Changing an antibody against a DUF6973 domain-containing protein

Target, a DUF6973 domain-containing protein from Burkholderiales: MNPWHLLAIKESANKALNEARSKFGAGSLHNGAGDALRHCYWSALLARDIGPDAALAFTMAHEEKPGLPKTEIEMDLFNNRVGIEIGRQSTRESDFIVASKCLNALTNKRLKVLK

Starting antibody Fv, with heavy (HC) and light (LC) chains each numbered sequentially: VH: EVQLVESGGGLVQPGGSLRLSCAASGFTLSKYEMHWVRQAPGKGLEWVASILLLIGLTSYADSVKGRFTISADTSKNTAYLQMNSLRAEDTAVYYCARDNTPFQVGFGDDADPIGYWGQGTLVTVSS VL: DIQMTQSPSSLSASVGDRVTITCRASQSISNYLAWYQQKPGKAPKLLIYSASSLQSGVPSRFSGSRSGTDFTLTISSLQPEDFATYYCQQYSYYPLTFGQGTKVEIK

Modelled complex:
């Protein structure tokens, strides 16, 4: 794996977690609205920073974990794809603008939320 | 009216390959999770594979993983099961199936069952 | 993987009898349990989903219930058209798994 991709993956994951925590309580960070925001923002940052194809490949591999309920896998993959499309359209946008687009997707019910 | 029509079954020798087709009508295939489920003669039902094109998700039973590939062609509204390295224990009627409702966006924790089945196509793997 | 243990494997009953078939999941599957009816030479037909919800067009003599990981299909008054094989299936986790089936035969 490209070392630059590994750094981008780690940094985007931290940014997405922090954004979700700042907007939502801990109870929504698992299958709730915060979790949906986190997946959208994480994958949007990846798609912006390392390209949508690399982002899709990594996020799909990441979500294919044994032992998760089917609906959680489906939710996470769907929200990641919304994020990847946002990131594809946001190659020159700040973190703030990308986060705002993901929050907009959440509030307009374009993300999947189980809880 | 929802219809699923399987084709492509037949007699094949062990180690051979076969491609099953599932022609869908009355709905847009990409909005639903699609499945292949098989039933050996005189035996119960066994899930084989699933595809949800909307999110690129495919899943396989361990007994077929690495040998079978589920796919779909949205332009033909058709799902496929490519079966390679066939074994005698793969002998079964193969059903194409669709979830009862389409994948839902928004709030809700609502897994969906198989609601519609095709008529099945027989695959016989015999020396 | 979630194992679905269905019992009995077969039963004989008369028209008008109350019939009960049980299915146990090896771990929690929430309410994500379906019941299917299959007649010889035919594809399965969905009867019950979400453990207790009746599929449209299915007669009200069919009902489903859940107690923890134990699930029950009940036919309140068996009819001649109900002689078939019945399968439970969990759809909470991949791989999707079926019980081994219960054949309901005329006495």
């Amino acid at each position: 794996m490209n070392p630059w991709h590994l750094l981008a993956i780690k940094e985007s994951a931290n940014k997405a977690l922090n954004e979700a925590r700042s907007k939502f309580g801990a109870g929504s960070l698992h299958n709730g609205a915060g979790d949906a925001l986190r997946h959208c923002y994480w994958s949007a940052l990846l798609a912006r920073d390392i390209g949508p194809d690399a982002a899709l490949a990594f996020t799909m591999a990441h979500e294919e974990k044994p032992g998760l309920p089917k609906t959680e896998i489906e939710m996470d993959l769907f929200n990641n794809r919304v994020g990847i499309e946002i990131g594809r359209q946001s190659t020159r946008e700040s973190d703030f603008i990308v986060a705002s687009k993901c929050l907009n997707a959440l509030t307009n019910k374009r993300l999947k939320v189980l809880k | 009216e929802v219809q699923l029509v399987e084709s492509g079954g037949g007699l094949v020798q062990p180690g051979g390959s076969l491609r099953l087709s599932c022609a869908a009508s009355g709905f847009t295939l990409s909005k639903y999770e699609m499945h292949w489920v098989r039933q050996a003669p005189g035996k119960g039902l066994e899930w084989v594979a699933s595809i949800l094109l909307l999110i690129g998700l495919t899943s396989y039973a361990d007994s077929v993983k690495g040998r079978f590939t589920i796919s779909a062609d949205t332009s033909k509204n058709t799902a496929y099961l490519q079966m390679n390295s066939l074994r005698a224990e793969d002998t079964a009627v193969y059903y194409c199936a669709r979830d009862n409702t389409p994948f839902q966006v928004g709030f809700g924790d609502d897994a969906d069952p198989i609601g519609y089945w095709g008529q099945g196509t027989l695959v016989t793997v015999s020396s | 993987d979630i194992q679905m243990t269905q019992s009995p494997s077969s039963l004989s009953a008369s028209v008008g009898d109350r019939v009960t078939i049980t299915c146990r999941a090896s771990q929690s599957i929430s309410n994500y349990l379906a019941w299917y009816q299959q007649k010889p030479g035919k594809a399965p037909k969905l009867l019950i989903y979400s453990a207790s919800s009746l599929q449209s067009g299915v007669p009200s003599r069919f009902s489903g219930s859940r107690s923890g990981t134990d699930f029950t299909l009940t036919i309140s008054s068996l009819q001649p058209e109900d002689f078939a094989t019945y399968y439970c299936q969990q759809y909470s986790y991949y791989p999707l798994t079926f019980g081994q089936g219960t054949k309901v035969e005329i006495k």

All structures and effects on binding were inferred from computer predictions, not measured.

1. The first change, LC Leu96Arg, replaced a leucine that rested against the target's Lys70. Predicted affinity fell sharply, and the starting design remained the template for the next step. The variant could not be placed reliably on the target, perhaps because arginine brought a positive charge next to the positive lysine.

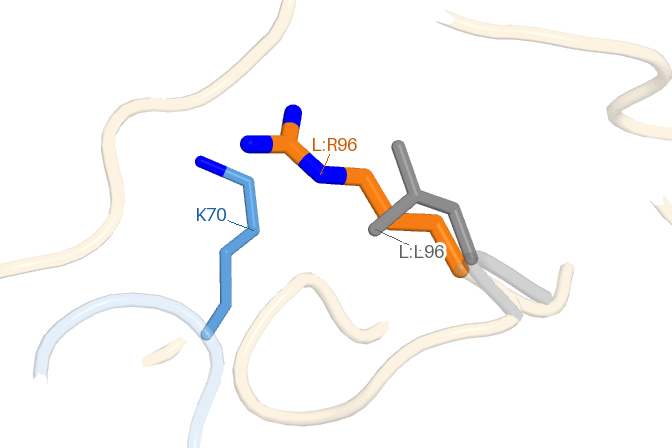
LC Leu96Arg overlaid on the template's pose near target Lys70, with the old side chain gray, the new one orange and target residues blue. Throughout, dashed lines are the polar contacts of just the one model drawn; the text goes by what most predictions agree on, which may be fewer bonds.

2. HC Phe107Tyr added a hydroxyl to a ring in the third HC binding loop, CDR-H3, that touched target Val113. This design ranked higher and became the template. Tyrosine kept that contact and also reached target Lys115, which probably suited its more polar tip. Elsewhere, HC Phe103 lost contact with target Glu74.

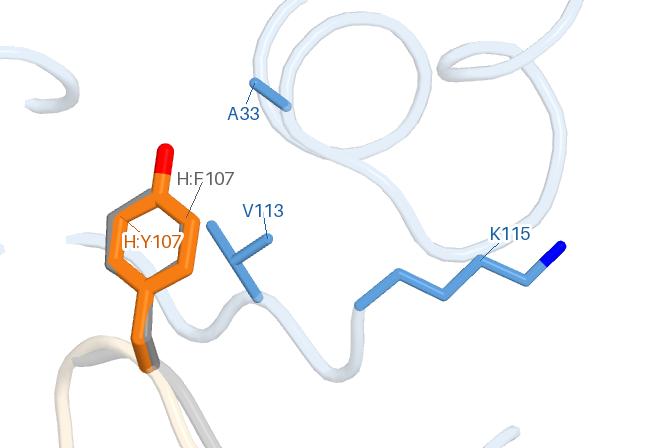
HC Phe107Tyr beside target Ala33, Val113 and Lys115.

3. LC Tyr94Gln exchanged an aromatic ring lying against target Lys70 for a flexible amide. The change was predicted to diminish binding greatly. Glutamine still touched Lys70, while HC Leu57 lost target Ile73. A broad ring may support the lysine's long carbon chain better than an amide can.

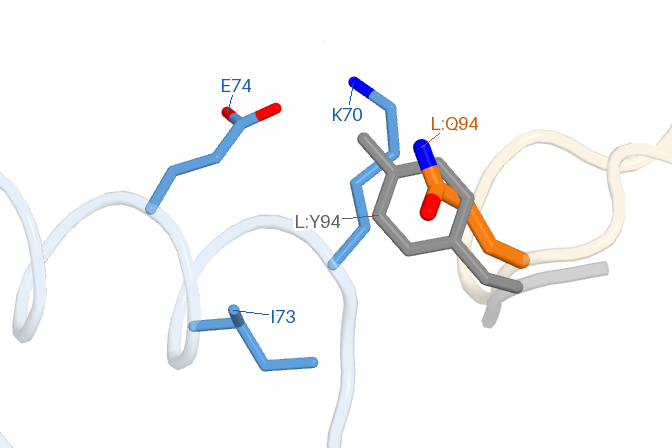
LC Tyr94Gln with target Lys70, Ile73 and Glu74.

4. This step combined HC Phe103Leu, HC Gly106Pro and LC Ser92Phe. The phenylalanine had touched target Phe78 and Lys112, while backbone hydrogen bonds joined the glycine to target Leu111 and Val113, and the serine to target Lys70. The variant ranked lower. The new leucine, proline and phenylalanine met target Glu74, Lys109 and Pro69, respectively, but the Leu111 bond disappeared. Proline lacks a backbone NH to donate, a plausible cause, though the changes were not separated.

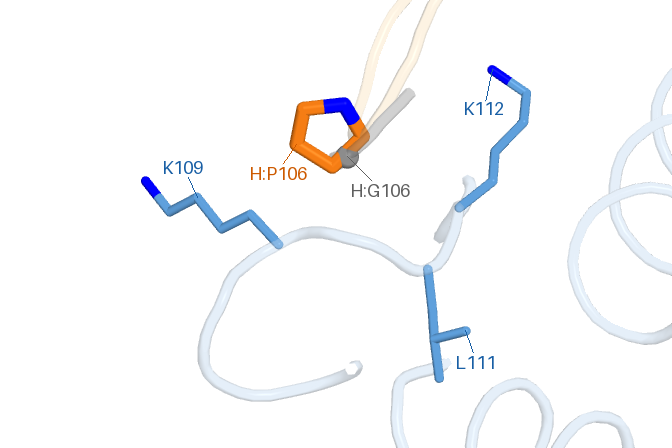
HC Gly106Pro near target Lys109, Leu111 and Lys112.

5. HC Tyr107Phe, Gly108Pro and Ala111Gly came together. On the target, the tyrosine had touched Val113 and Lys115, the glycine had hydrogen-bonded to Lys112 and Val113, and the alanine had grazed Thr71. Predicted affinity fell. Phenylalanine contacted target Leu106, Lys109 and Val113, but proline made neither of the glycine's bonds, a loss that may have outweighed the added packing.

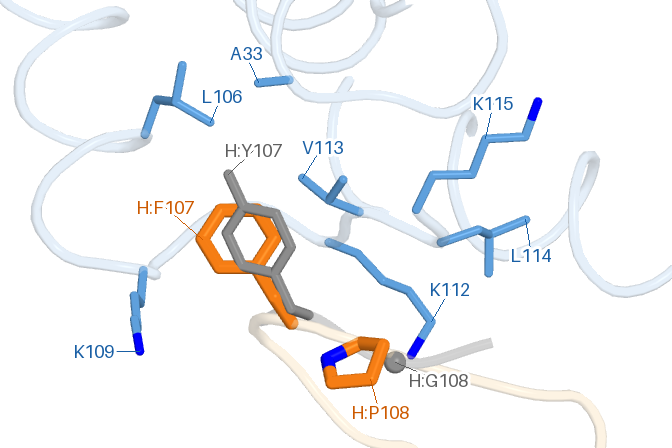
HC Tyr107Phe and Gly108Pro among target residues including Leu106, Lys109, Lys112 and Val113.

6. HC Gly106His, made alone, replaced the glycine bonded to target Leu111 and Val113. It ranked below the template. Histidine only skimmed that strand, and both backbone bonds vanished, as did the bond from HC Gly108 to target Lys112. A side chain here probably kept the two backbones from approaching closely.

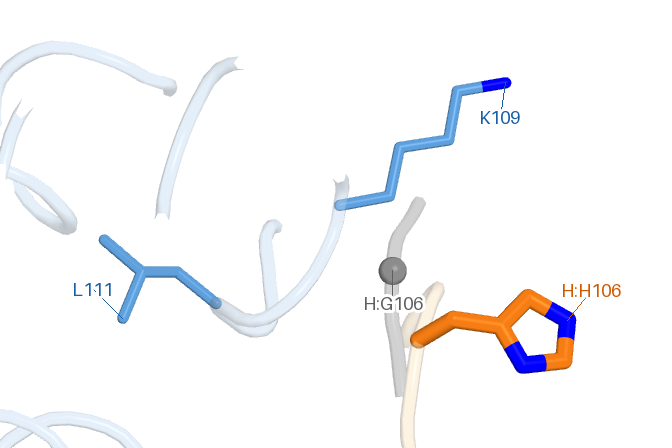
HC Gly106His beside target Lys109 and Leu111.

7. Next came HC Ile55Phe, Asp109Gly and Ala111Phe. The isoleucine, in CDR-H2, had nestled against Glu74, Leu77 and Phe78 on a target helix, its backbone bonded to Arg81. The aspartate had touched target Leu114, and the alanine had brushed target Thr71. Predicted affinity fell steeply, and no dependable binding arrangement emerged. The new rings may have been too bulky, but no single change could be blamed.

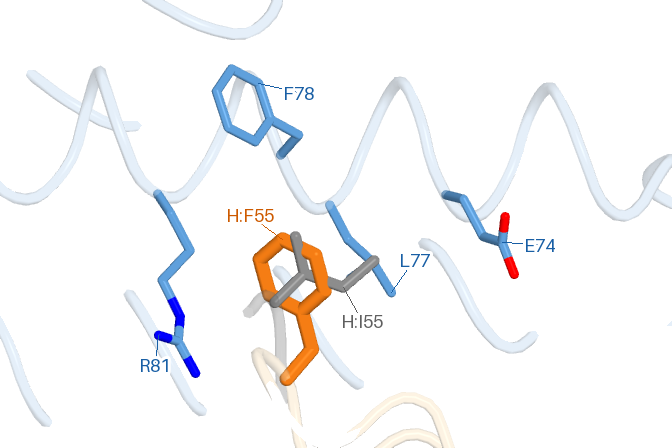
HC Ile55Phe with target Glu74, Leu77, Phe78 and Arg81.

8. HC Leu57Ile reshaped a side chain that spanned Ile73 and Leu77 on the same target helix. The swap was predicted to diminish binding. Isoleucine retained only Leu77, and HC Leu52 lost target Glu74. Branching closer to the backbone apparently fitted this surface less well, despite the identical size.

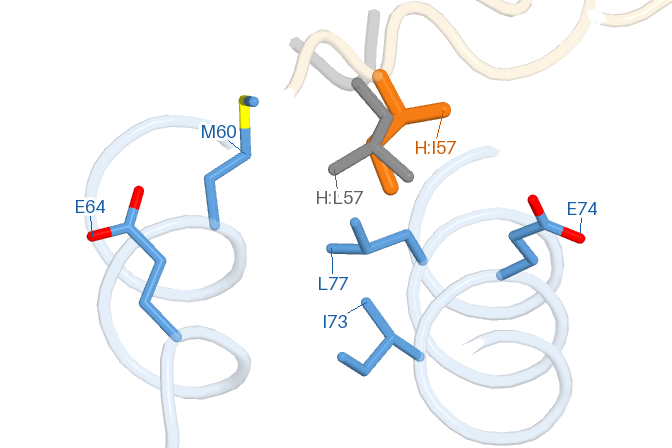
HC Leu57Ile near target residues including Ile73, Glu74 and Leu77.

9. HC Leu52Arg, Phe103Tyr and Gln104Arg altered a leucine touching target Glu74, a ring touching target Phe78 and Lys112, and a glutamine whose backbone bonded to that lysine. The combination ranked far lower. Its position on the target was too uncertain to assign contacts. Two added positive charges near target Lys70 and Lys112 were one possible cause.

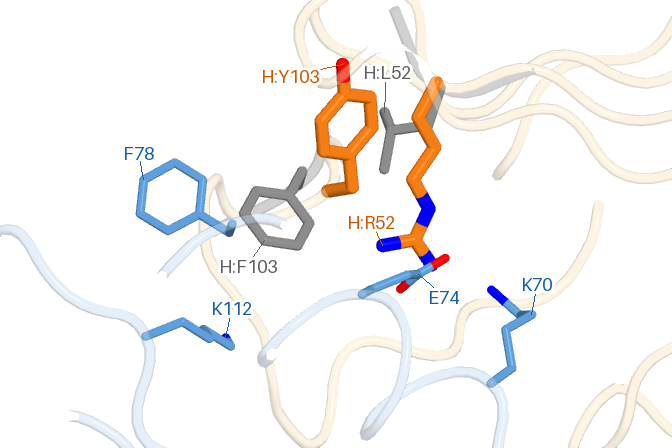
HC Phe103Tyr and Leu52Arg overlaid on the template's pose, with target Lys70, Glu74, Phe78 and Lys112.

10. This step joined HC Gly56Glu, Gly106Glu and Ala111Asn. On the target, the first glycine had lightly touched Met60 and Arg81, the second had bonded to Leu111 and Val113, and the alanine had sat near Thr71. Predicted affinity fell. HC Glu56 formed a salt bridge with target Arg81, and the asparagine settled against target Thr71. However, HC Glu106 lacked both strand bonds and HC Ile55 lost its bond to Arg81, which likely cost more than was gained.

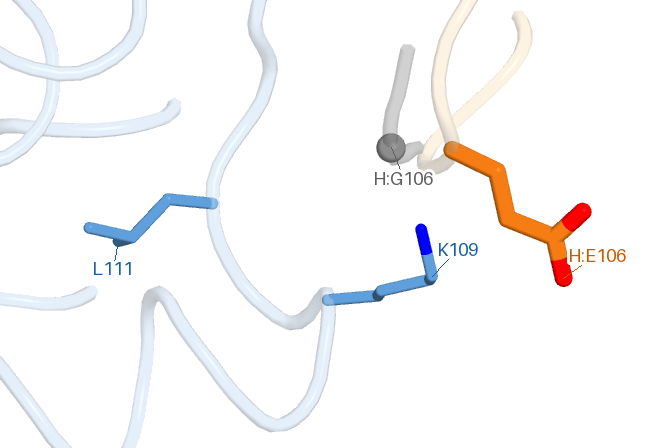
HC Gly106Glu next to target Lys109 and Leu111.

11. HC Gly106Leu put a hydrophobic side chain where glycine had paired with target Leu111 and Val113. The result ranked far below the template. Leucine made neither bond and only grazed target Lys112, while HC Val105 lost target Arg110. As with histidine and glutamate, the trouble seemed to be lack of room.

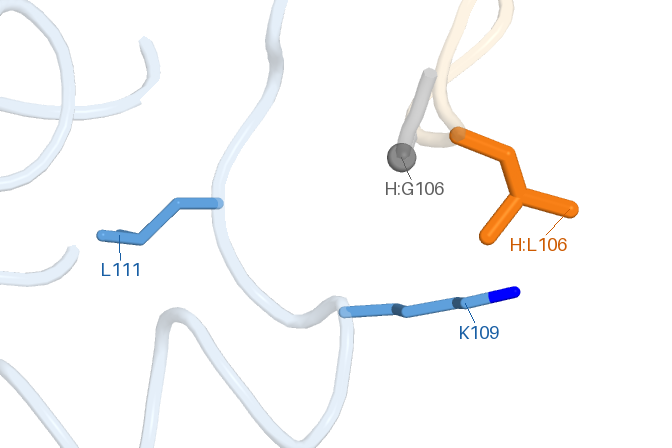
HC Gly106Leu with target Lys109 and Leu111.

12. HC Gly106Tyr, Gly108Tyr and Asp112Tyr replaced both glycines bonded to the target's Leu111–Val113 strand, plus an aspartate at the edge of target Lys70. Together they were predicted to diminish binding severely. No reliable complex was obtained. Losing HC Gly106 could have been enough, so this said little about the other two positions.

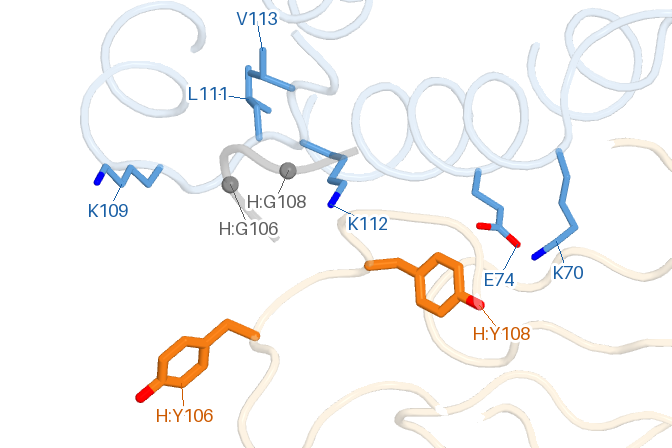
HC Gly108Tyr and Gly106Tyr overlaid on the template's pose, near target residues including Leu111, Lys112 and Val113.

13. HC Tyr107Val, Gly108Trp and Asp110Gly were made together. On the target, the tyrosine had contacted Val113 and Lys115, the glycine had bonded to Lys112 and Val113, and the aspartate had just reached Thr71. Predicted affinity rose, and all three changes entered the template. Tryptophan kept the Val113 backbone bond while lying against target Thr71, Met75, Lys112, Val113 and Leu114. Valine retained target Lys115, and LC Tyr32 gained target Thr71, though HC Leu54 lost target Phe78. The large ring plausibly filled space between helix and strand, but this step alone could not assign credit.

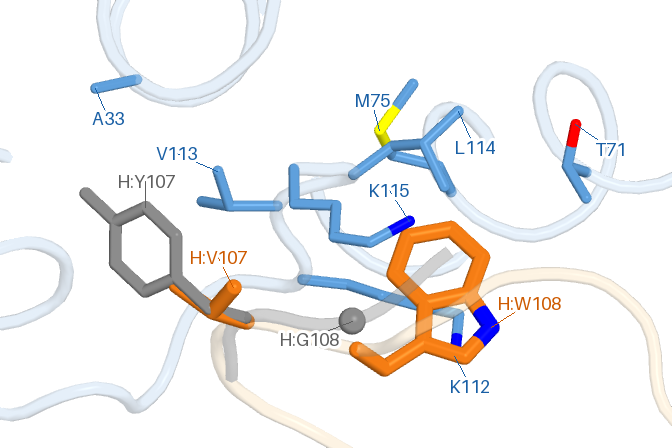
HC Gly108Trp and Tyr107Val among target residues including Thr71, Met75, Val113 and Lys115.

14. HC Trp108Gly removed only the ring that bridged the target's helix and strand. Predicted affinity fell a long way, so tryptophan stayed. Glycine preserved the bond to target Val113 but none of the packing, and HC Phe103, HC Val107 and LC Tyr32 each lost a contact. In this template, tryptophan appeared both to grip the target and to steady its neighbors.

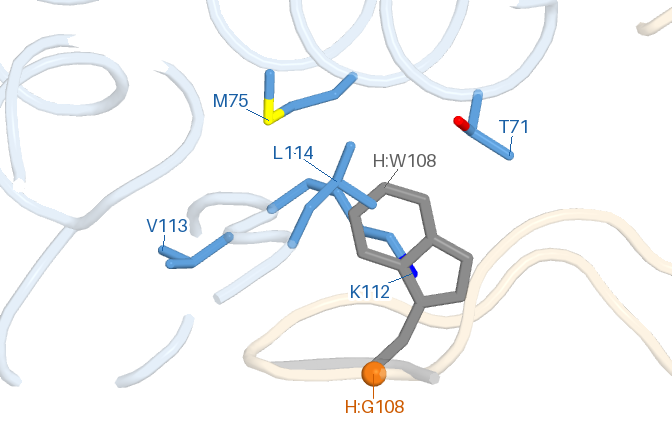
HC Trp108Gly with target Thr71, Met75, Lys112, Val113 and Leu114.

The best design came from step 13 and differed from the start by HC Phe107Val, Gly108Trp and Asp110Gly. It ranked far higher than the starting antibody, and its interface was predicted with moderate confidence.

Final sequence: VH: EVQLVESGGGLVQPGGSLRLSCAASGFTLSKYEMHWVRQAPGKGLEWVASILLLIGLTSYADSVKGRFTISADTSKNTAYLQMNSLRAEDTAVYYCARDNTPFQVGVWDGADPIGYWGQGTLVTVSS VL: DIQMTQSPSSLSASVGDRVTITCRASQSISNYLAWYQQKPGKAPKLLIYSASSLQSGVPSRFSGSRSGTDFTLTISSLQPEDFATYYCQQYSYYPLTFGQGTKVEIK

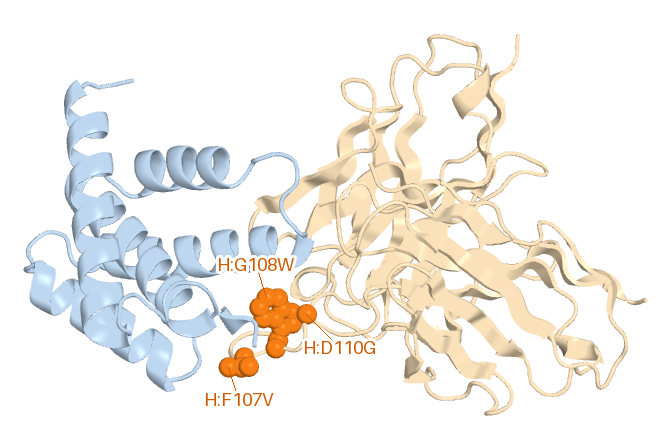
The whole final complex, with the target pale blue, the antibody pale orange and side chains that differ from the start as orange spheres.

Overall, the predictions favored a CDR-H3 that paired backbone to backbone with the target strand at Leu111 and Val113. That meant glycine at HC 106, together with tryptophan at HC 108 reaching toward target Thr71 and Met75. At HC 107, tyrosine and valine both appeared in improved designs, each touching target Lys115.

Along the target helix, the favored design used hydrophobic side chains, including HC Ile55, Leu57 and Phe103, with leucine preferred over isoleucine at 57. Around target Lys70, it kept a salt bridge from HC Glu33, an aromatic ring at LC 94 and an uncharged leucine at LC 96. The predictions argued against any side chain at HC 106 and against positive charge beside Lys70. Less directly, they also disfavored proline in the strand-pairing segment and new side-chain contacts gained at the expense of the paired backbones.